# Interface edits in a minibinder against a Streptomyces regulatory protein

The target was a regulatory protein from Streptomyces, possibly a single domain of it, with the sequence: MGVRTRHATADLRMRRCAAEFVRRVSARSRLPLDYSVDSLGVVDFIVDEMRGEGREPADAGRVLFELGAYTGEVLVRRVGAVWVEFDPEQRELFGRPVGVRTPDGRLWNPLGKVVRRFETGGRESVRALYREARGLPRPSPPRRPGPVRGR

The starting design was a minibinder of 68 residues: MNLRERFEEASRGVEDEEEKIRILNRALLRVLRILEERGEASNEAIRELFKEHLRLVEEVEEEARRNQ

Predicted complex (target, then binder):
Amino acid sequence: MGVRTRHATADLRMRRCAAEFVRRVSARSRLPLDYSVDSLGVVDFIVDEMRGEGREPADAGRVLFELGAYTGEVLVRRVGAVWVEFDPEQRELFGRPVGVRTPDGRLWNPLGKVVRRFETGGRESVRALYREARGLPRPSPPRRPGPVRGR
Amino acid sequence: MNLRERFEEASRGVEDEEEKIRILNRALLRVLRILEERGEASNEAIRELFKEHLRLVEEVEEEARRNQ
């Protein structure tokens, strides 16, 4: 299997995952998940609510994966990123099987970002992840734009 | 303007429940952007914003039930 074939499969799977989650949230909670950059604030909010509710690990894991898929899809649509399957070294580094690559070649870990926010209570933000992926200034502290981090 | 004020202004004359929810959600996303641009998107500010959004959703849904 070539790299292009694996990434195309990940792209379809993660897009479908995000779309199914959007339909379920729209039906259940009336929250706006329209793939806009601003909707990443809704993702952070949902993670915080799940944390405050003390969700069972199995149920939380599924929803966190879906939130990560949605976050990555926003990067695909708004930053021009593509889904990639991580190779073994990248999987060890990121702790997740898939992530996104931006046009400048950098790798990003939306799945891990969502999980870390759930675990740490607000230090990690998917909106901040978007700003980093776009190269926009951070309030504090500054982050340096990085070289290509993966292969 | 706060979320309620934005919603009330944008939904003036609108009677359809689903259209009101769409208007409310657009206003929510705009307020989120404004808070971020001002550096005011603290966890507390975000939580209070979403409490107000939930309250407004409930008001829209209750009004729709009364008008059936």

All structures and outcomes described here were computed, and none was confirmed by experiment.

## Helices 2 and 3 along the target's R30–P32 loop

The first round changed E to V at position 61 of the binder, and the predicted effect was positive. E61, in helix 3, had formed a salt bridge with the target's R30, whereas V61 made no lasting contact. Elsewhere, the binder's N43 gained a hydrogen bond to the target's R117. The same R30 was also paired with the binder's E17 and E18 in the starting design, so another acidic partner may have been dispensable, although the contacts did not establish why losing it helped. This variant became the parent, the best design so far and the one on which the next edit was made.

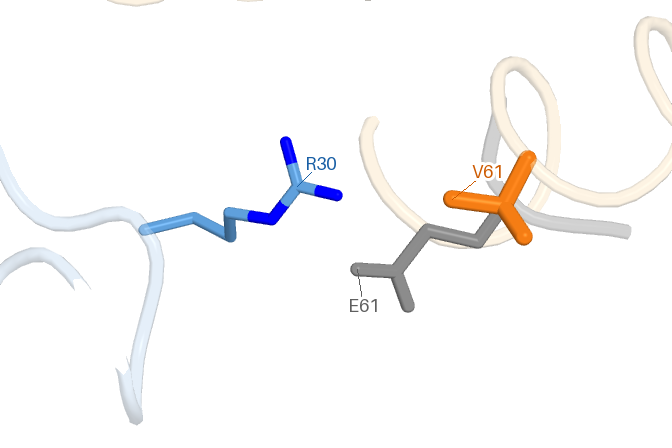
The edit E to V at position 61 beside the target's R30, with the old side chain in gray, the new one in orange and target residues in blue. Each close-up shows one of several predicted models, with close polar atoms joined by dashes; the text counts only contacts that most of the models share.

The second round changed H to F at position 53, also in helix 3. The variant ranked lower than the parent and was dropped. H53 had only grazed the target's R30 and L31, and F53 packed against both. A nonpolar ring would ordinarily suit a leucine and the aliphatic stem of an arginine, so the closer contact did not account for the result.

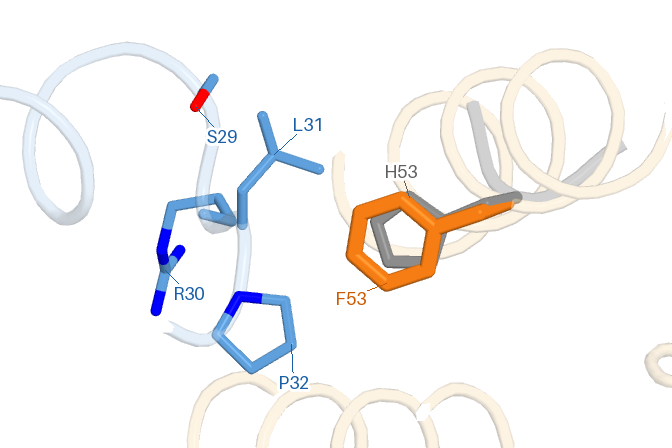
The edit H to F at position 53, with the target's S29, R30, L31 and P32.

In the third round, L to I at position 28 came out ahead in the prediction. Both side chains rested on the target's P32 from helix 2, and the differences lay elsewhere. The backbone of the binder's A41 gained a hydrogen bond to the target's R127, and the binder's F50 reached the target's G41, which the binder's L32 no longer touched. Isoleucine branches closer to the backbone than leucine and may have seated the helices a little differently while preserving a nonpolar contact with the proline. I28 joined V61 in the parent.

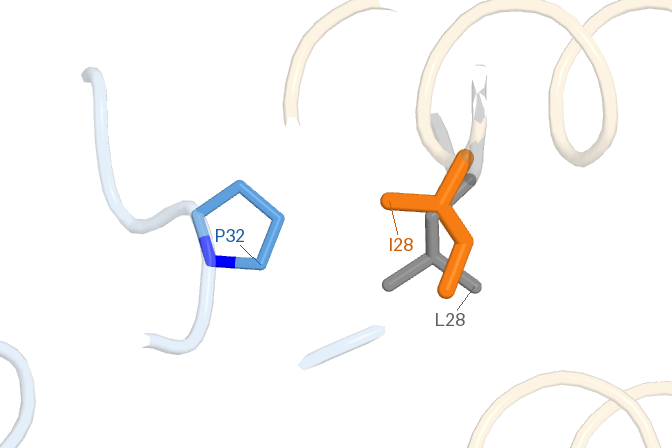
The edit L to I at position 28, with the target's P32.

## Helix 2 at the target's P32, D38 and S39

The fourth round changed L to A at position 29, with a strongly negative predicted effect. L29 had lain across the target's P32, D38 and S39, but A29 scarcely reached D38. The loss spread along helix 2: the binder's I28 left P32, its R33 stopped packing against D38, and its E36 lost a salt bridge to the target's R131. New packing from helix 3, by R47 on the target's F45 and by L54 on the target's L31 and F45, did not compensate. The leucine probably filled a space on which the placement of its neighbors depended, and it was retained.

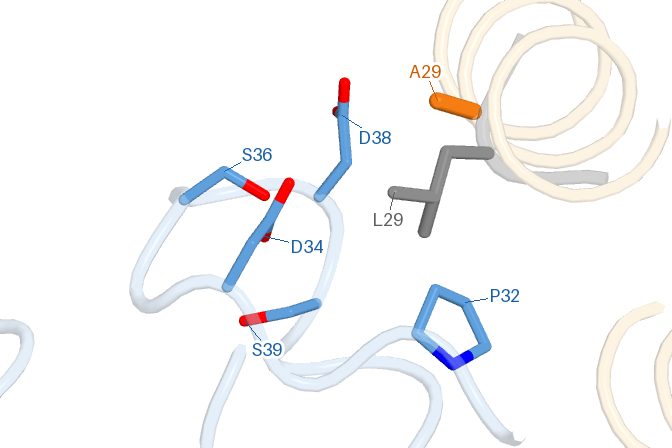
The edit L to A at position 29, with the target's P32, D34, S36, D38 and S39.

The fifth round combined L to F at position 29 with R to W at position 47. The pair ranked far lower and was discarded. In the parent, L29 covered the target's P32, D38 and S39, and R47, in helix 3, formed a salt bridge with the target's E49. The variant could not be placed reliably on the target, so its contacts were unknown. A rigid ring might have crowded the leucine's site, and tryptophan could not supply the charge for E49, but the two effects could not be separated.

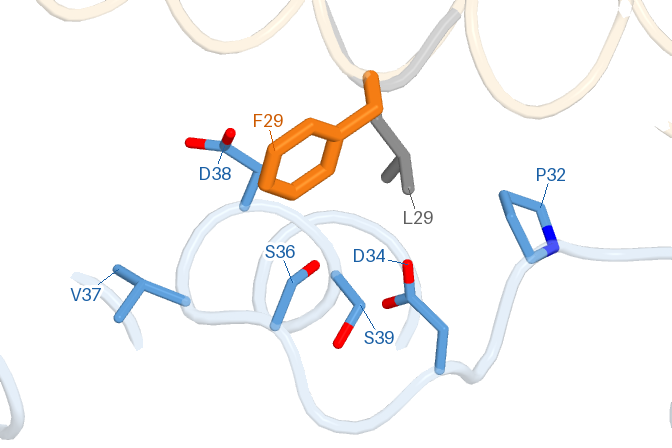
The edit L to F at position 29, laid onto the parent's pose, with the target's P32, D34, S36, V37, D38 and S39.

## Helix 3 at the target's R117 and R30

In the sixth round, N to D at position 43 was predicted to be harmless, though without benefit. N43 had made hydrogen bonds to the target's R117 and to the backbone of its G122. D43 instead formed salt bridges with R117 and R127, while coming close to the like charge of the target's D48. Attraction and repulsion may have roughly cancelled, and the parent kept its asparagine.

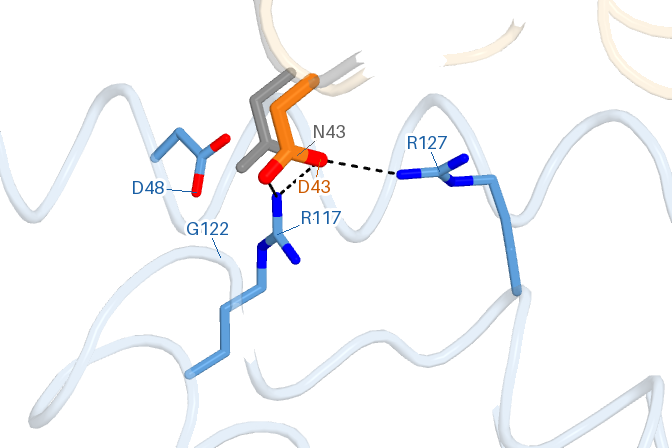
The edit N to D at position 43, with the target's D48, R117, G122 and R127.

The seventh round changed V to D at position 57, and the variant fell far behind in the prediction. V57 had packed against the target's R30. D57 formed a salt bridge with that arginine, but the binder shifted, its E17 and E18 lost their own salt bridges to R30, and its I21 lost contact with it. The new charge appeared to compete for a residue that was already well accommodated, gaining its pairing at the expense of the surrounding arrangement. The edit was not kept.

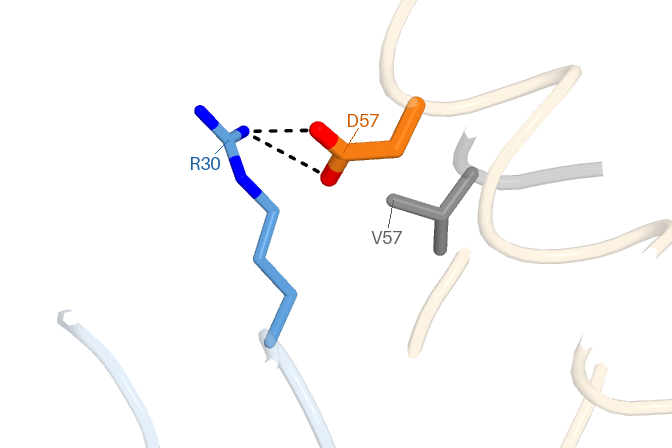
The edit V to D at position 57, with the target's R30.

## The middle of the interface, around the target's P32

The eighth round paired L to W at position 29 with I to V at position 46, and the combination was predicted to be very harmful. W29 still touched the target's P32, D38 and S39, while the shorter V46 lost the packing that I46, in helix 3, had made on the target's R127. Along helix 2, N25 lost its hydrogen bond to the backbone of the target's R30, I28 left P32, and R33 no longer packed against D38. Helix 3 gained contacts, through R47 and K51 with the target's F45 and through L54 with the target's L31. This resembled the rearrangement with A29 and suggested that either too much or too little bulk at position 29 could tilt the binder, although V46 may have contributed. Neither edit was carried forward.

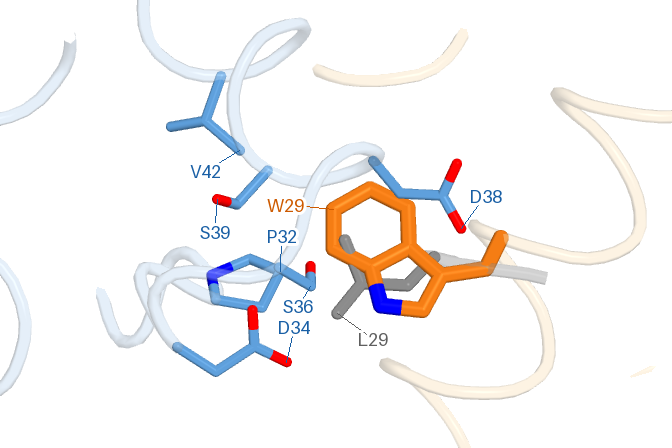
The edit L to W at position 29, with the target's P32, D34, S36, D38, S39 and V42.

The ninth round introduced E to L at position 18 and N to D at position 25, both in helix 2. Their joint predicted effect was strongly negative, and the parent stood. E18 had formed a salt bridge with the target's R30, and N25 had hydrogen-bonded to the backbone of that residue while packing on P32. No dependable placement emerged for the variant. Leucine cannot form a salt bridge, and aspartate lacks the amide group with which asparagine can donate a hydrogen bond, so either edit could have been responsible.

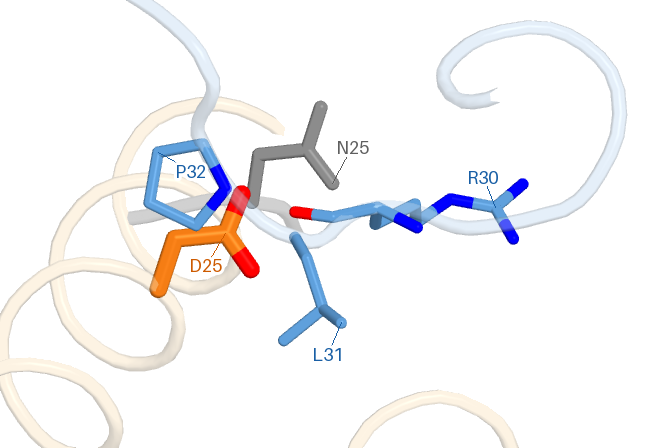
The edit N to D at position 25, with the target's R30, L31 and P32.

The tenth round changed N to Q at position 25 and H to F at position 53, and this variant ranked higher. Q25 preserved both the hydrogen bond to the backbone of the target's R30 and the packing on P32. H53 in this parent had rested only on the target's L31, whereas F53 spanned R30, L31 and P32. The binder's L54 also gained contact with L31, while its E17 lost the salt bridge to R30. Since F53 had ranked lower in the second round, its value seemed to depend on its surroundings. The longer Q25, or the I28 acquired in between, may have allowed the ring to fit better. Both edits entered the parent, with neither credited alone.

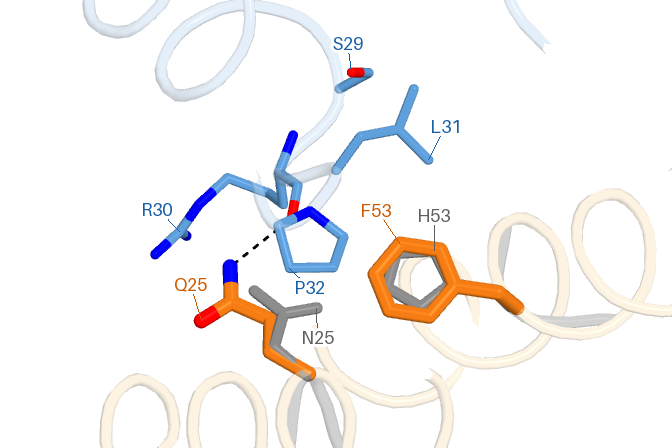
The edits H to F at position 53 and N to Q at position 25, with the target's S29, R30, L31 and P32.

## The binder's connecting loop and the first part of helix 2

In the eleventh round, A to S at position 41 left the ranking essentially unchanged. This residue, in the loop between helices 2 and 3, made a hydrogen bond to the target's R127 through its backbone, which serine did equally well. The added hydroxyl offered no evident advantage, and A41 remained.

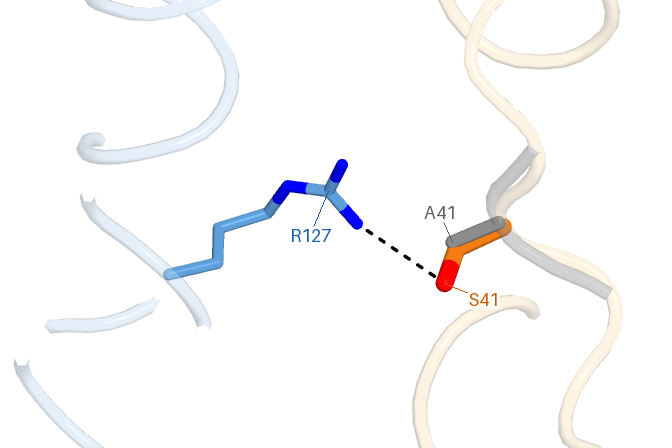
The edit A to S at position 41, with the target's R127.

The twelfth round combined I to Q at position 21 with A to D at position 41, and came out far behind in the prediction. Q21 replaced the packing of I21 against the target's R30 with a hydrogen bond. D41 lost the backbone hydrogen bond to the target's R127 and made no stable contact, despite their opposite charges. The binder's E18 also lost its salt bridge to R30, and F53 drew away from the target's P32. As at position 57, a polar replacement beside R30 coincided with a wider loss of contacts, but the loop edit could have shared the blame. Both were set aside.

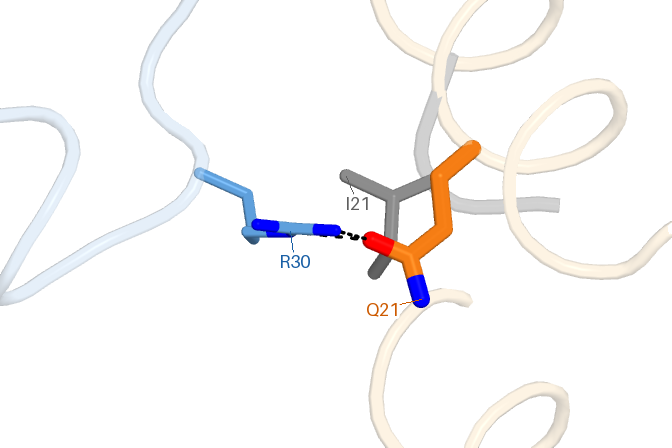
The edit I to Q at position 21, with the target's R30.

The thirteenth round changed K to L at position 20 in helix 2. Its predicted effect was negative, and it was not adopted. Neither residue made a persistent contact with the target, so the interface offered no explanation. Replacing a charged side chain with a nonpolar one may have affected the binder itself.

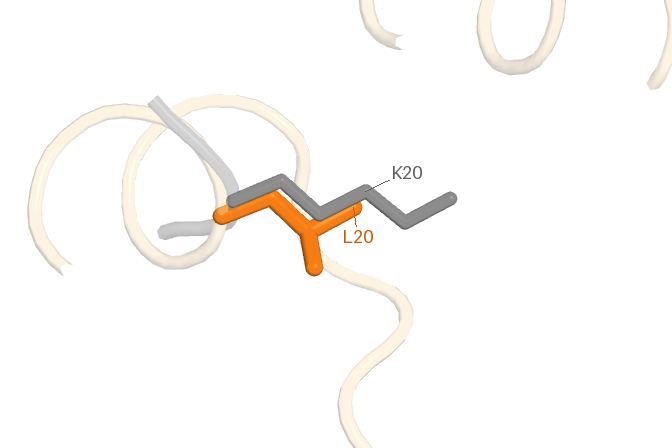
The edit K to L at position 20, with no target residue close enough to be drawn.

## Helix 3 near the target's F45 and E49, and its neighbors

The fourteenth round changed R to K at position 47 and F to H at position 53, and the variant ranked far lower. By this stage R47 only brushed the target's F45 and E49, as did K47. H53 made a hydrogen bond to the backbone of the target's R30 and still rested on L31, but lacked the packing of F53 on R30 and P32. The binder's L54 also lost L31. The contacts pointed toward position 53, although this round alone could not separate the edits. The parent was unchanged.

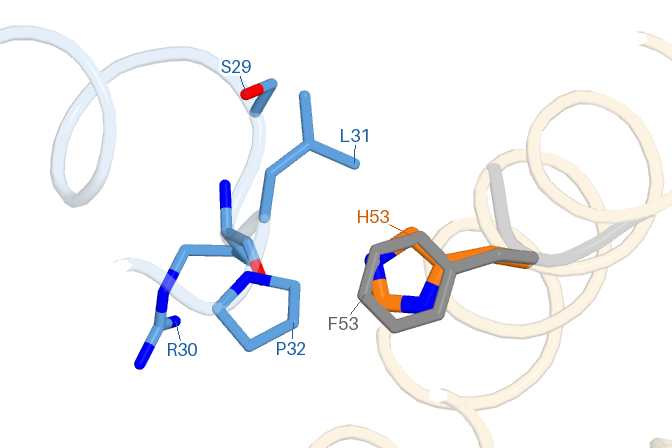
The edit F to H at position 53, with the target's S29, R30, L31 and P32.

In the fifteenth round, R to E at the binder's own position 30 accompanied R to K at position 47, and the pair came out level with the parent in the prediction. Position 30, in helix 2, had no regular contact with the target under either charge, and K47 remained at the fringe of the target's F45 and E49. The binder's V57 lost its packing on the target's R30 without apparent cost, which suggested that the damage from D57 had involved more than the loss of that contact. Neither edit was retained.

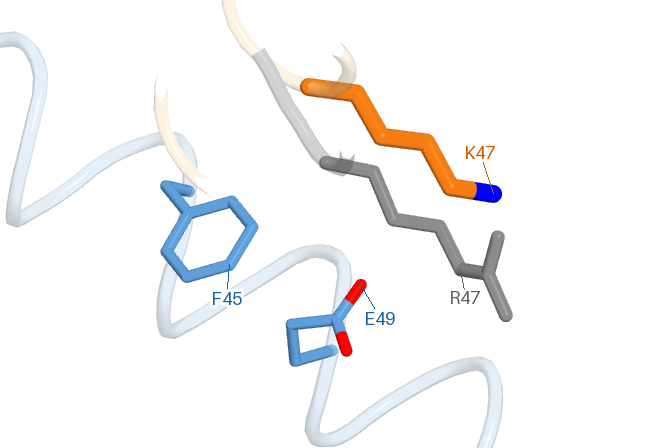
The edit R to K at position 47, with the target's F45 and E49.

The sixteenth round paired I to Q at position 28 with R to D at position 47. These edits were predicted to be very harmful together and were rejected. I28 had packed on the target's P32, and R47 had lain loosely against the target's F45 and E49, but the variant's position on the target was too uncertain to assign contacts. A polar amide might have suited the proline poorly, and an aspartate might have been repelled by E49. The comparison did not distinguish these possibilities.

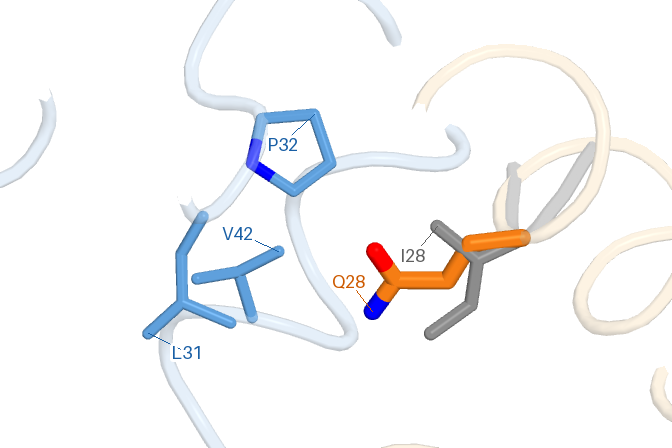
The edit I to Q at position 28, laid onto the parent's pose, with the target's L31, P32 and V42.

The seventeenth round made the edit R to K at position 47 alone, and its predicted effect was neutral. Lysine kept the positive charge and the same marginal contact with the target's F45 and E49, and the parent retained R47. This result implicated F to H at position 53 as the likely cause of the large loss in the fourteenth round.

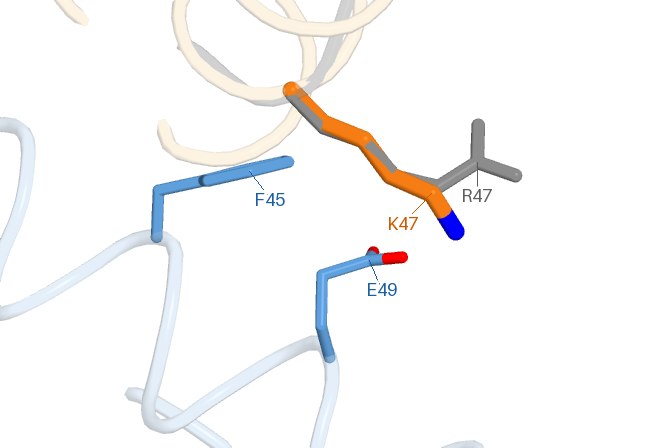
The edit R to K at position 47 on its own, with the target's F45 and E49.

## The resulting design and the preferences of the target

The best design overall came from the tenth round and differed from the start by Q25, I28, F53 and V61. It ranked far higher than the starting design, and its interface was predicted with confidence.

Its sequence was: MNLRERFEEASRGVEDEEEKIRILQRAILRVLRILEERGEASNEAIRELFKEFLRLVEEVVEEARRNQ

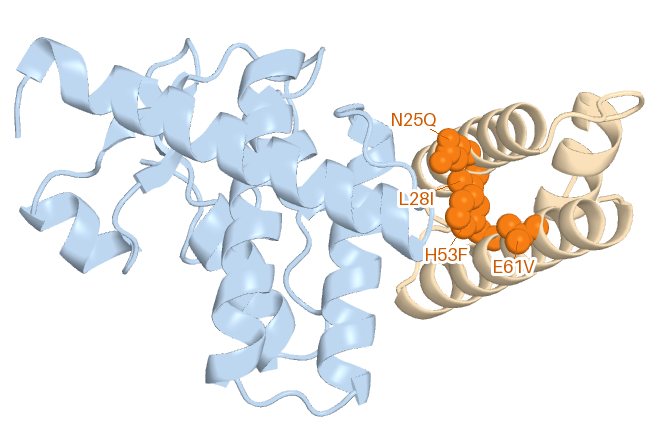
The whole final complex, with the target in pale blue, the binder in pale orange and the side chains that differ from the start as orange spheres.

The predictions favored close nonpolar packing around the target's R30–P32 loop. On helix 2, this meant isoleucine at position 28 and leucine at position 29, where every variant with a smaller or aromatic residue ranked far lower. On helix 3, they favored phenylalanine at position 53 in the company of Q25 and I28, with the amide of Q25 bonding to the target's backbone. The binder's F50 and L54 extended the nonpolar surface over the target's L31 and F45, although neither was edited. The target's R30 was best accommodated by nonpolar I21 and V57 together with the acidic E18, and the salt bridge from position 61 was better given up.

Around this center, the modelled interface paired the binder's R33 with the target's D38, E36 with R127 and R131, and K51 with E49, though these binder positions were not varied either. The binder's A41, N43 and I46 engaged the region of the target's R117 and R127. Serine at position 41, aspartate at 43 and lysine at 47 were tolerated without gain. The predictions argued against aspartate at position 57 and leucine at position 20 and, less certainly because the edits came in pairs, against polar residues at 21 and 28, leucine at 18, valine at 46, tryptophan at 47, and aspartate at 25, 41 or 47. Overall, they favored preserving the fit around the target's R30, L31 and P32 over adding salt bridges or hydrogen bonds that disturbed it.